# Side-chain preferences of a minibinder against a DUF4440 domain-containing protein

Target, a DUF4440 domain-containing protein from Rhodobacterales: MTSFIKPTALSLAIATAFFSTSLNADPREDALGVIHDMASAMGNGQVARVVNSYTQDGLLVLNKTDFRGPEMLTAAYTEFAAISPDIRFEYEDLHITGDIALHIAPWSMTGTAPDGTAVIDSGLSVVVLQKQTDGEWQILMDLPHAEASDQE

Starting minibinder, 87 residues: MDFLKVYERVYKSASEANKEMAERLLEIAFEIIRDYAGDEAAEELTEEDFDELAEFLAEYDSPEEFLVGIVKFLKEKFGIDFRKKRR

Computed backbone of the complex, before any changes:
Amino acid sequence: MTSFIKPTALSLAIATAFFSTSLNADPREDALGVIHDMASAMGNGQVARVVNSYTQDGLLVLNKTDFRGPEMLTAAYTEFAAISPDIRFEYEDLHITGDIALHIAPWSMTGTAPDGTAVIDSGLSVVVLQKQTDGEWQILMDLPHAEASDQE
Amino acid sequence: MDFLKVYERVYKSASEANKEMAERLLEIAFEIIRDYAGDEAAEELTEEDFDELAEFLAEYDSPEEFLVGIVKFLKEKFGIDFRKKRR
């Protein structure tokens, strides 16, 4: 909350009524949408949109390296964007309790390195999302290789 | 109810900032066990199983590290294979 006085009080009232009748009545669909939007943004080179899917202290764990917060996430996803990844989920499990959601999904990816080399990867993604006070879901933690890839 | 006893131990070992998160992730783990392995498997968890999780959490102060332990526990103790399509 940036202000005790709410100069957008009319906007907040409209938003409240909109939430009561909004198309986003299903919290499962809202949380899944964040995951799908992030995957699409990554494939389209929209690094800022990917990073903005995370909370301020959001964490990506990749190859036992922690990338936490917008600066580190930007660096990591800039590398991913360079291969123009096409990410596919075969199926998705989503579980919600209160303001926490857990997304578990096997995924595969194809891409092309800047030198033209084909990149193929797969794994089990585990993502924790938290519903923010404004009602938006954001990623707290993303584990794209939650089980070691030696399970192939 | 052994699951409630593990929650109490996790709560004591977790920082205040992480305790609500830990409770929510444990609730989700229970739903996953029930969905994949059935209600009886969820009730067969022992106090030793939950002591192991509590000790893992005592070494880490983040809900994300707690999640890593839960996922590994589900696979090792219940054989839950998230790469396999559920019926």

The site lay mainly on the target's strands, where a hydrophobic surface including Ile100, Leu102, Ile104, Val126 and Val128 was bordered by Asp93, His95, Thr97 and Glu147. The binder met it with helix 2, helix 5 and a C-terminal loop. All structures and effects on binding here are a model's predictions, not measurements.

Each variant was made from the working design, the best so far, and compared with it. Mutated positions belong to the binder, and the residues they contact belong to the target.

## Helix 2 and its neighbors

The first variant combined Ile32Val and Ile80Leu. Ile32 had packed on His95, while Ile80 had no stable target contact. The pair was expected to hurt and was dropped. Val32 kept His95 and added Ile104, but binder Glu27 lost its hydrogen bond to Thr97. With other contacts gained elsewhere, the cause was unclear.

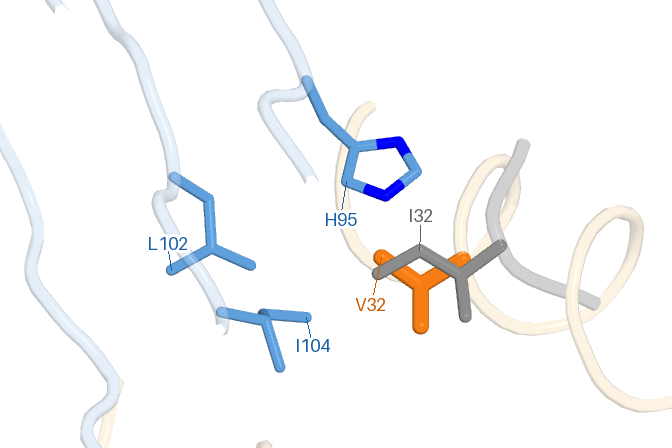
Ile32Val near target His95, Leu102 and Ile104, with the old side chain gray, the new one orange and target residues blue. Throughout, dashed lines are the polar contacts of just the one model drawn; the text counts only contacts that most of the models share.

Arg24Leu, Asp35Asn and Arg83His came next. Arg24 had hydrogen-bonded to the Thr97 backbone, packed on Thr97 and Ile100, and formed a salt bridge with Asp99. Asp35 had grazed His95, and Arg83 had paired with Glu147. This variant was far less likely to bind, by the model, and could not be placed reliably. Removing two salt bridges at once may explain that.

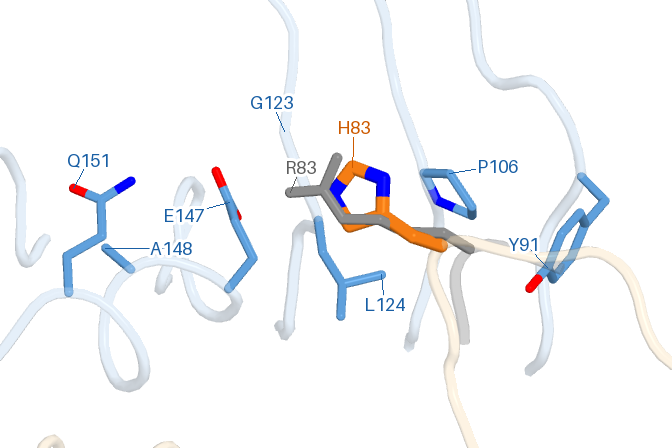
Arg83His near target Tyr91, Pro106, Leu124 and Glu147.

Arg24Trp replaced the same arginine, alongside Leu25Phe at a position that had brushed Ile100 and Val128. The combination was predicted to be deleterious. Phe25 packed on Val128, but Trp24 retained only Ile100. The aromatic packing apparently did not make up for arginine's polar contacts.

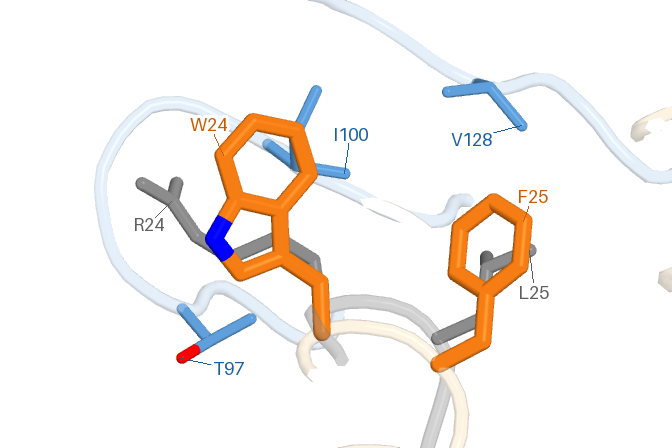
Arg24Trp and Leu25Phe near target Thr97, Ile100 and Val128, with the old binder laid onto the new pose.

## The hydrophobic center

Ile28Ala and Phe82Asp altered residues that had packed on His95, Thr97 and Leu102, and on Ile104 and Leu124, respectively. The change was predicted to be severely damaging, and no dependable pose emerged. Alanine probably left a cavity, while aspartate would have put a charge against nonpolar side chains.

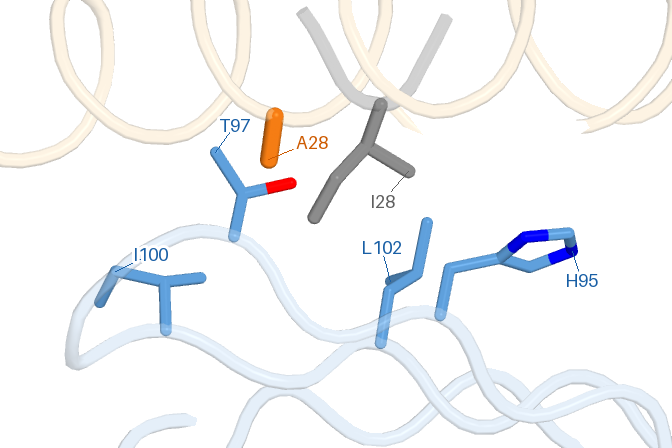
Ile28Ala near target His95, Thr97, Ile100 and Leu102.

Met21Ala, Arg24Leu and Leu67Asn were applied together. Met21 and Arg24 had both rested on Ile100, and Leu67 had covered Leu102, Val126, Val128 and Met141. The set was expected to hurt greatly, leaving the binder's position uncertain. Burying a polar asparagine was a plausible cause, as was shortening the other two side chains.

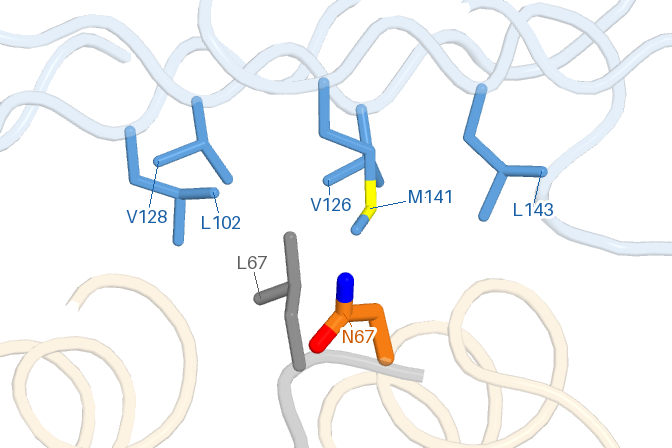
Leu67Asn near target Leu102, Val126, Val128, Met141 and Leu143.

## Helix 5 and the C-terminal loop

Val68Leu was paired with Lys85Pro. Val68 had only just reached Leu143, and Lys85 had packed on Tyr91 and hydrogen-bonded to it through the backbone. The pair was predicted to be beneficial and entered the working design. Leu68 packed on Leu143 and Ala146, while Pro85 stayed against Tyr91 without the hydrogen bond. Leucine's extra reach may have filled a gap, and proline may have stiffened the loop.

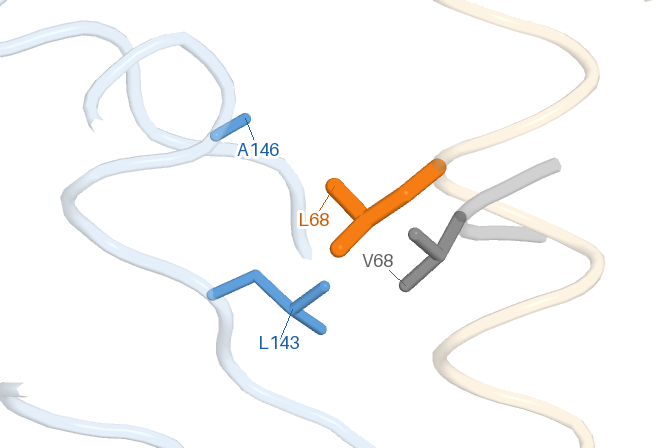
Val68Leu near target Leu143 and Ala146.

In that design, Lys75 formed a salt bridge with Asp150 and Phe82 lay on Ile104 and Leu124. With Lys75Trp and Phe82Ile, the binder was much less likely to bind, by the model, and had no well-defined placement. The loss of either the positive charge or the broad aromatic ring could have been responsible.

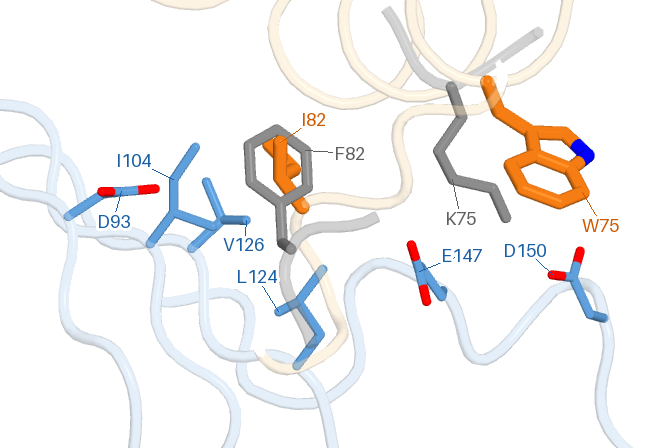
Phe82Ile and Lys75Trp near target Ile104, Leu124, Glu147 and Asp150, with the variant laid onto the earlier pose.

## Charged residues around the rim

Arg24Asn and Arg83Asp replaced one arginine that packed on Thr97 and Ile100 and another that lightly touched Tyr91, Pro106, Leu124 and Glu147. These mutations were predicted to be damaging. Asn24 kept only Ile100, and Asp83 merely skimmed Pro106. Asparagine was probably too short, and added negative charge may have been unfavorable beside the acidic rim.

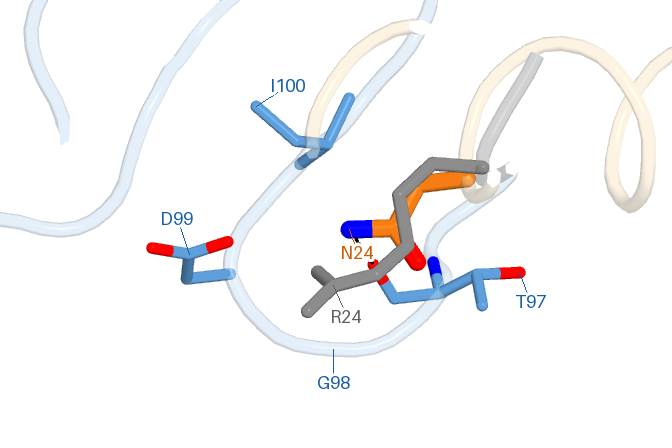
Arg24Asn near target Thr97, Gly98, Asp99 and Ile100.

Glu64Leu and Lys75Tyr followed. Glu64 had packed on Leu59 and Val61, close to the like-charged Asp66, and Lys75 had paired with Asp150. The variant was predicted to be strongly deleterious and yielded no trustworthy complex. Leucine removed a likely repulsion, so suspicion fell on the lost salt bridge, although neither mutation was tested alone.

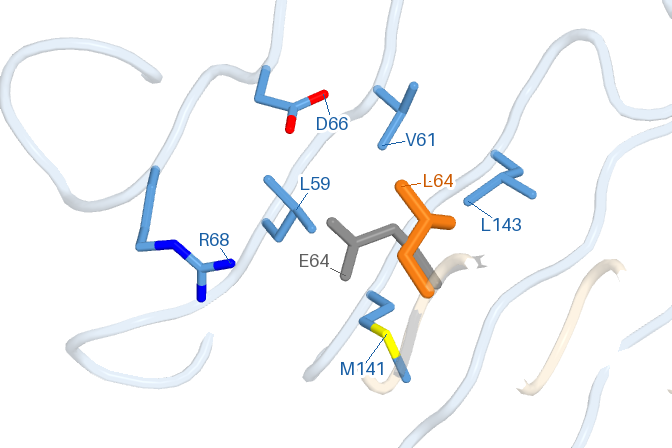
Glu64Leu near target Leu59, Val61, Asp66 and Leu143.

Glu31Arg changed a residue in marginal contact with His95, and Lys75Arg exchanged the partner of Asp150 for another cation. Together they were expected to hurt. Arg31 hydrogen-bonded to Thr97 and the Ile96 backbone, but Arg75 lost the salt bridge and only grazed Ala146, Glu147 and Ser149. Side-chain shape may therefore have mattered at position 75 as well as charge.

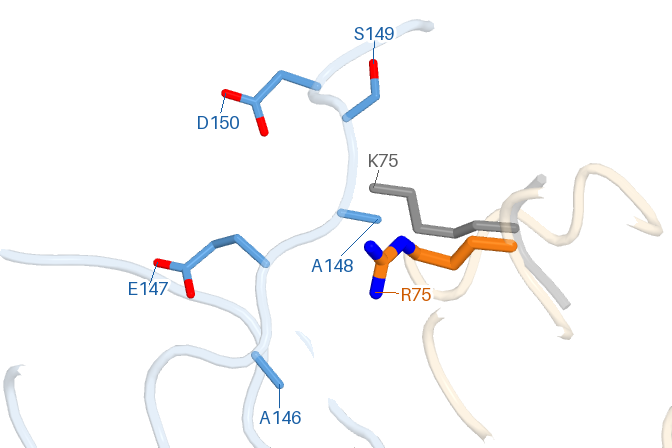
Lys75Arg near target Ala146, Glu147, Ser149 and Asp150.

## The strand surface and Asp93

Leu67Tyr and Arg83Tyr introduced two aromatic rings. Leu67 had sat on Leu102, Val126, Val128 and Leu143, whereas Arg83 had made only glancing contacts. The prediction was for a highly damaging change, with no reliable binding mode. Tyrosine may have been too bulky and polar for the hydrophobic space at position 67.

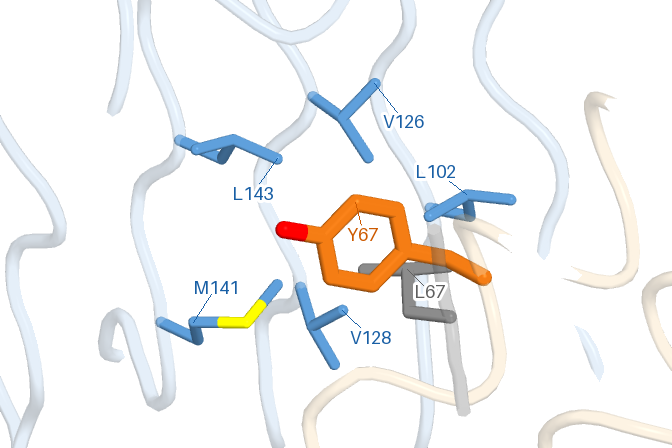
Leu67Tyr near target Leu102, Val126, Val128, Met141 and Leu143.

Tyr36Arg was combined with Leu45Ile. Tyr36 had packed on Asp93 and hydrogen-bonded to it, while Leu45 had no consistent target contact. This variant was more likely to bind, by the model, and became the working design. Arg36 formed a salt bridge with Asp93, which binder Arg86 gave up, and hydrogen-bonded to the Tyr91 backbone. That pairing was the likelier source of the gain, since Ile45 still lacked a steady contact.

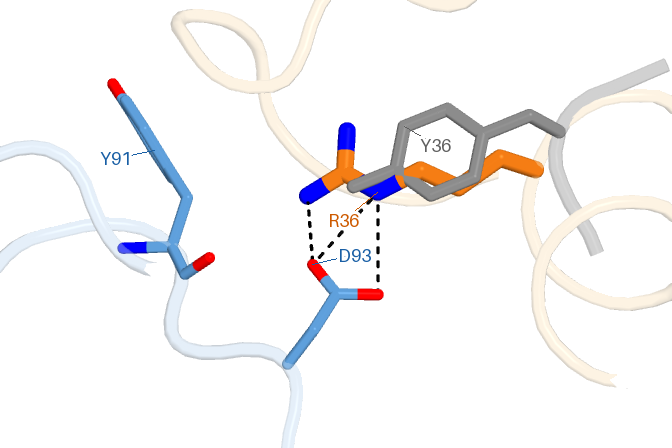
Tyr36Arg near target Tyr91 and Asp93.

Arg36Tyr reversed that mutation, removing the partner of Asp93 and Tyr91, while Leu25Trp enlarged a residue loosely touching Ile100 and Val128. The two were expected to hurt badly, and the model could not settle on a pose. Because earlier designs had docked with Tyr36, crowding by tryptophan probably contributed.

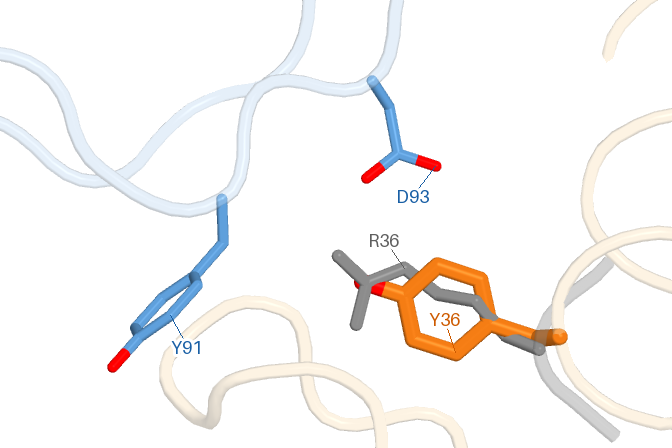
Arg36Tyr near target Tyr91 and Asp93, with the variant laid onto the earlier pose.

## Packing along both helices

Leu25Gln altered the same loosely packed residue, and Leu68Tyr replaced the leucine on Leu143 and Ala146. The result was predicted to be deleterious. Tyr68 kept both contacts and Gln25 brushed Val128 and Met141, but binder Ile28 lost Ile96, among other small shifts. A polar amide may have suited this nonpolar patch poorly, though the contacts gave no clear explanation.

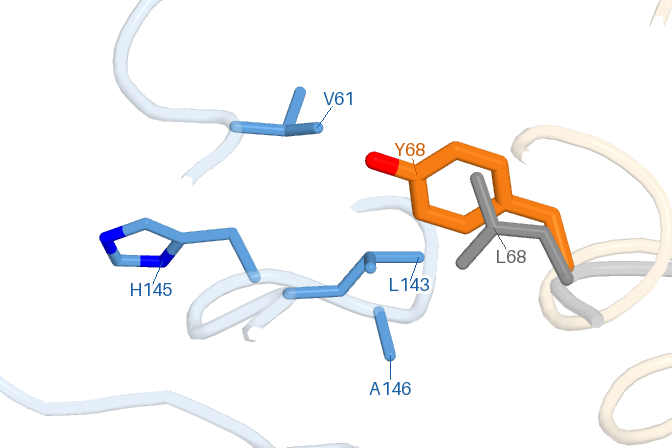
Leu68Tyr near target Val61, Leu143, His145 and Ala146.

Glu31Leu, Glu64His and Leu67Val formed another variant. Glu31 had grazed His95, Glu64 had packed on Leu59 near Asp66, and Leu67 had covered Leu102, Val126 and Val128. The trio was predicted to be advantageous and was carried forward. His64 packed on Leu59, Val61 and Leu143 without the like-charge contact, Val67 sat on Val128 and Leu143, and Leu31 remained peripheral. Less negative charge and a closer fit were both plausible reasons, but no single mutation could be credited.

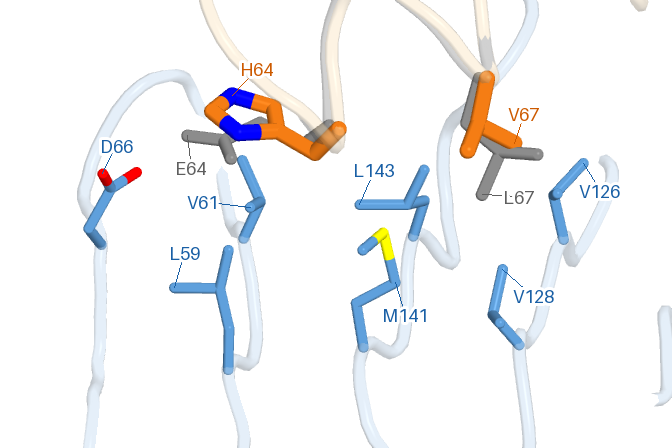
Glu64His and Leu67Val near target Leu59, Val61, Asp66, Val128 and Leu143, with the old binder laid onto the new pose.

## The strand edge from Asp93 to Leu102

Ile28Leu and Arg36Asn changed an isoleucine that now touched six target residues between His95 and Leu102, and the arginine paired with Asp93. They were predicted to be very damaging. Leu28 kept His95, Ile96 and Thr97 but lost Ile100, Ala101 and Leu102, and Asn36 hardly reached Asp93. Both the altered branching and the missing charge probably counted.

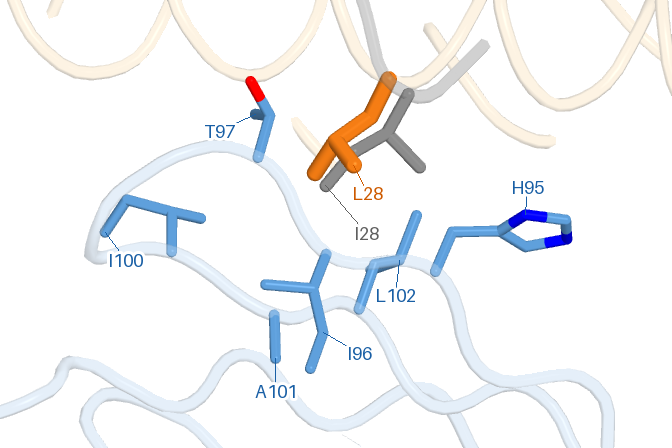
Ile28Leu near target His95, Ile96, Thr97, Ile100, Ala101 and Leu102.

Arg36Ile, Lys84Val and Arg86Lys were also tried. Arg36 had held the Asp93 salt bridge, Lys84 had skimmed Tyr91, and Arg86 had packed on Asp93 near target Arg28. The variant was far less likely to bind, by the model, and its placement was unresolved. Isoleucine could not pair with aspartate, which offered the simplest explanation.

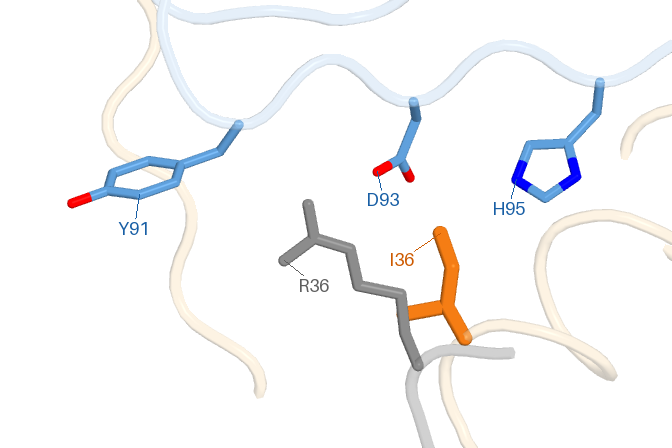
Arg36Ile near target Tyr91, Asp93 and His95, with the variant laid onto the earlier pose.

## The resulting design and the target's preferences

The best design carried Glu31Leu, Tyr36Arg, Leu45Ile, Glu64His, Leu67Val, Val68Leu and Lys85Pro. By the model, it was far more likely to bind than the starting design, and its interface was confidently predicted.

Final sequence: MDFLKVYERVYKSASEANKEMAERLLEIAFLIIRDRAGDEAAEEITEEDFDELAEFLAEYDSPHEFVLGIVKFLKEKFGIDFRKPRR

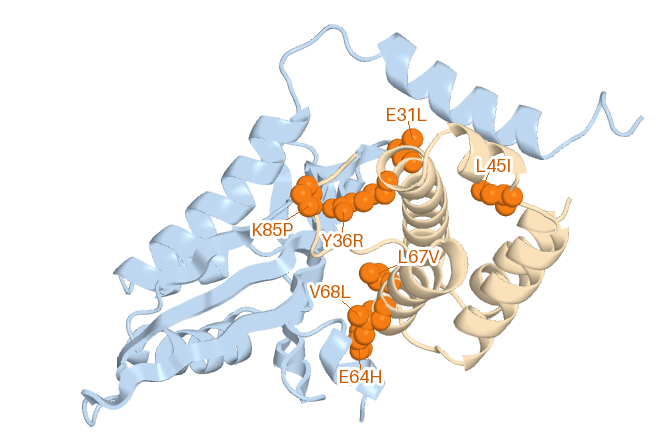
The final complex, with the target pale blue, the binder pale orange and side chains differing from the start shown as orange spheres.

Because mutations always came in groups, preferences at single positions remained inferences. At the center, the predictions favored well-fitted nonpolar binder residues: Ile28 across target His95 to Leu102, Phe82 on Ile104 and Leu124, Val67 on Val128 and Leu143, and Leu68 on Leu143 and Ala146. Binder Met21 and Leu25 covered target Ile100, and His64 suited the patch at target Leu59 and Val61.

At the rim, they favored long, positively charged binder side chains: Arg36 for target Asp93, Lys75 and Arg83 for Glu147, and Arg24 along Thr97 and Ile100. They argued against aromatic rings at binder positions 25 and 67, polar or charged groups at 67 and 82, and reshaping Ile28. Every variant that replaced Arg24, Arg36, Lys75 or Arg83 was predicted to bind less well.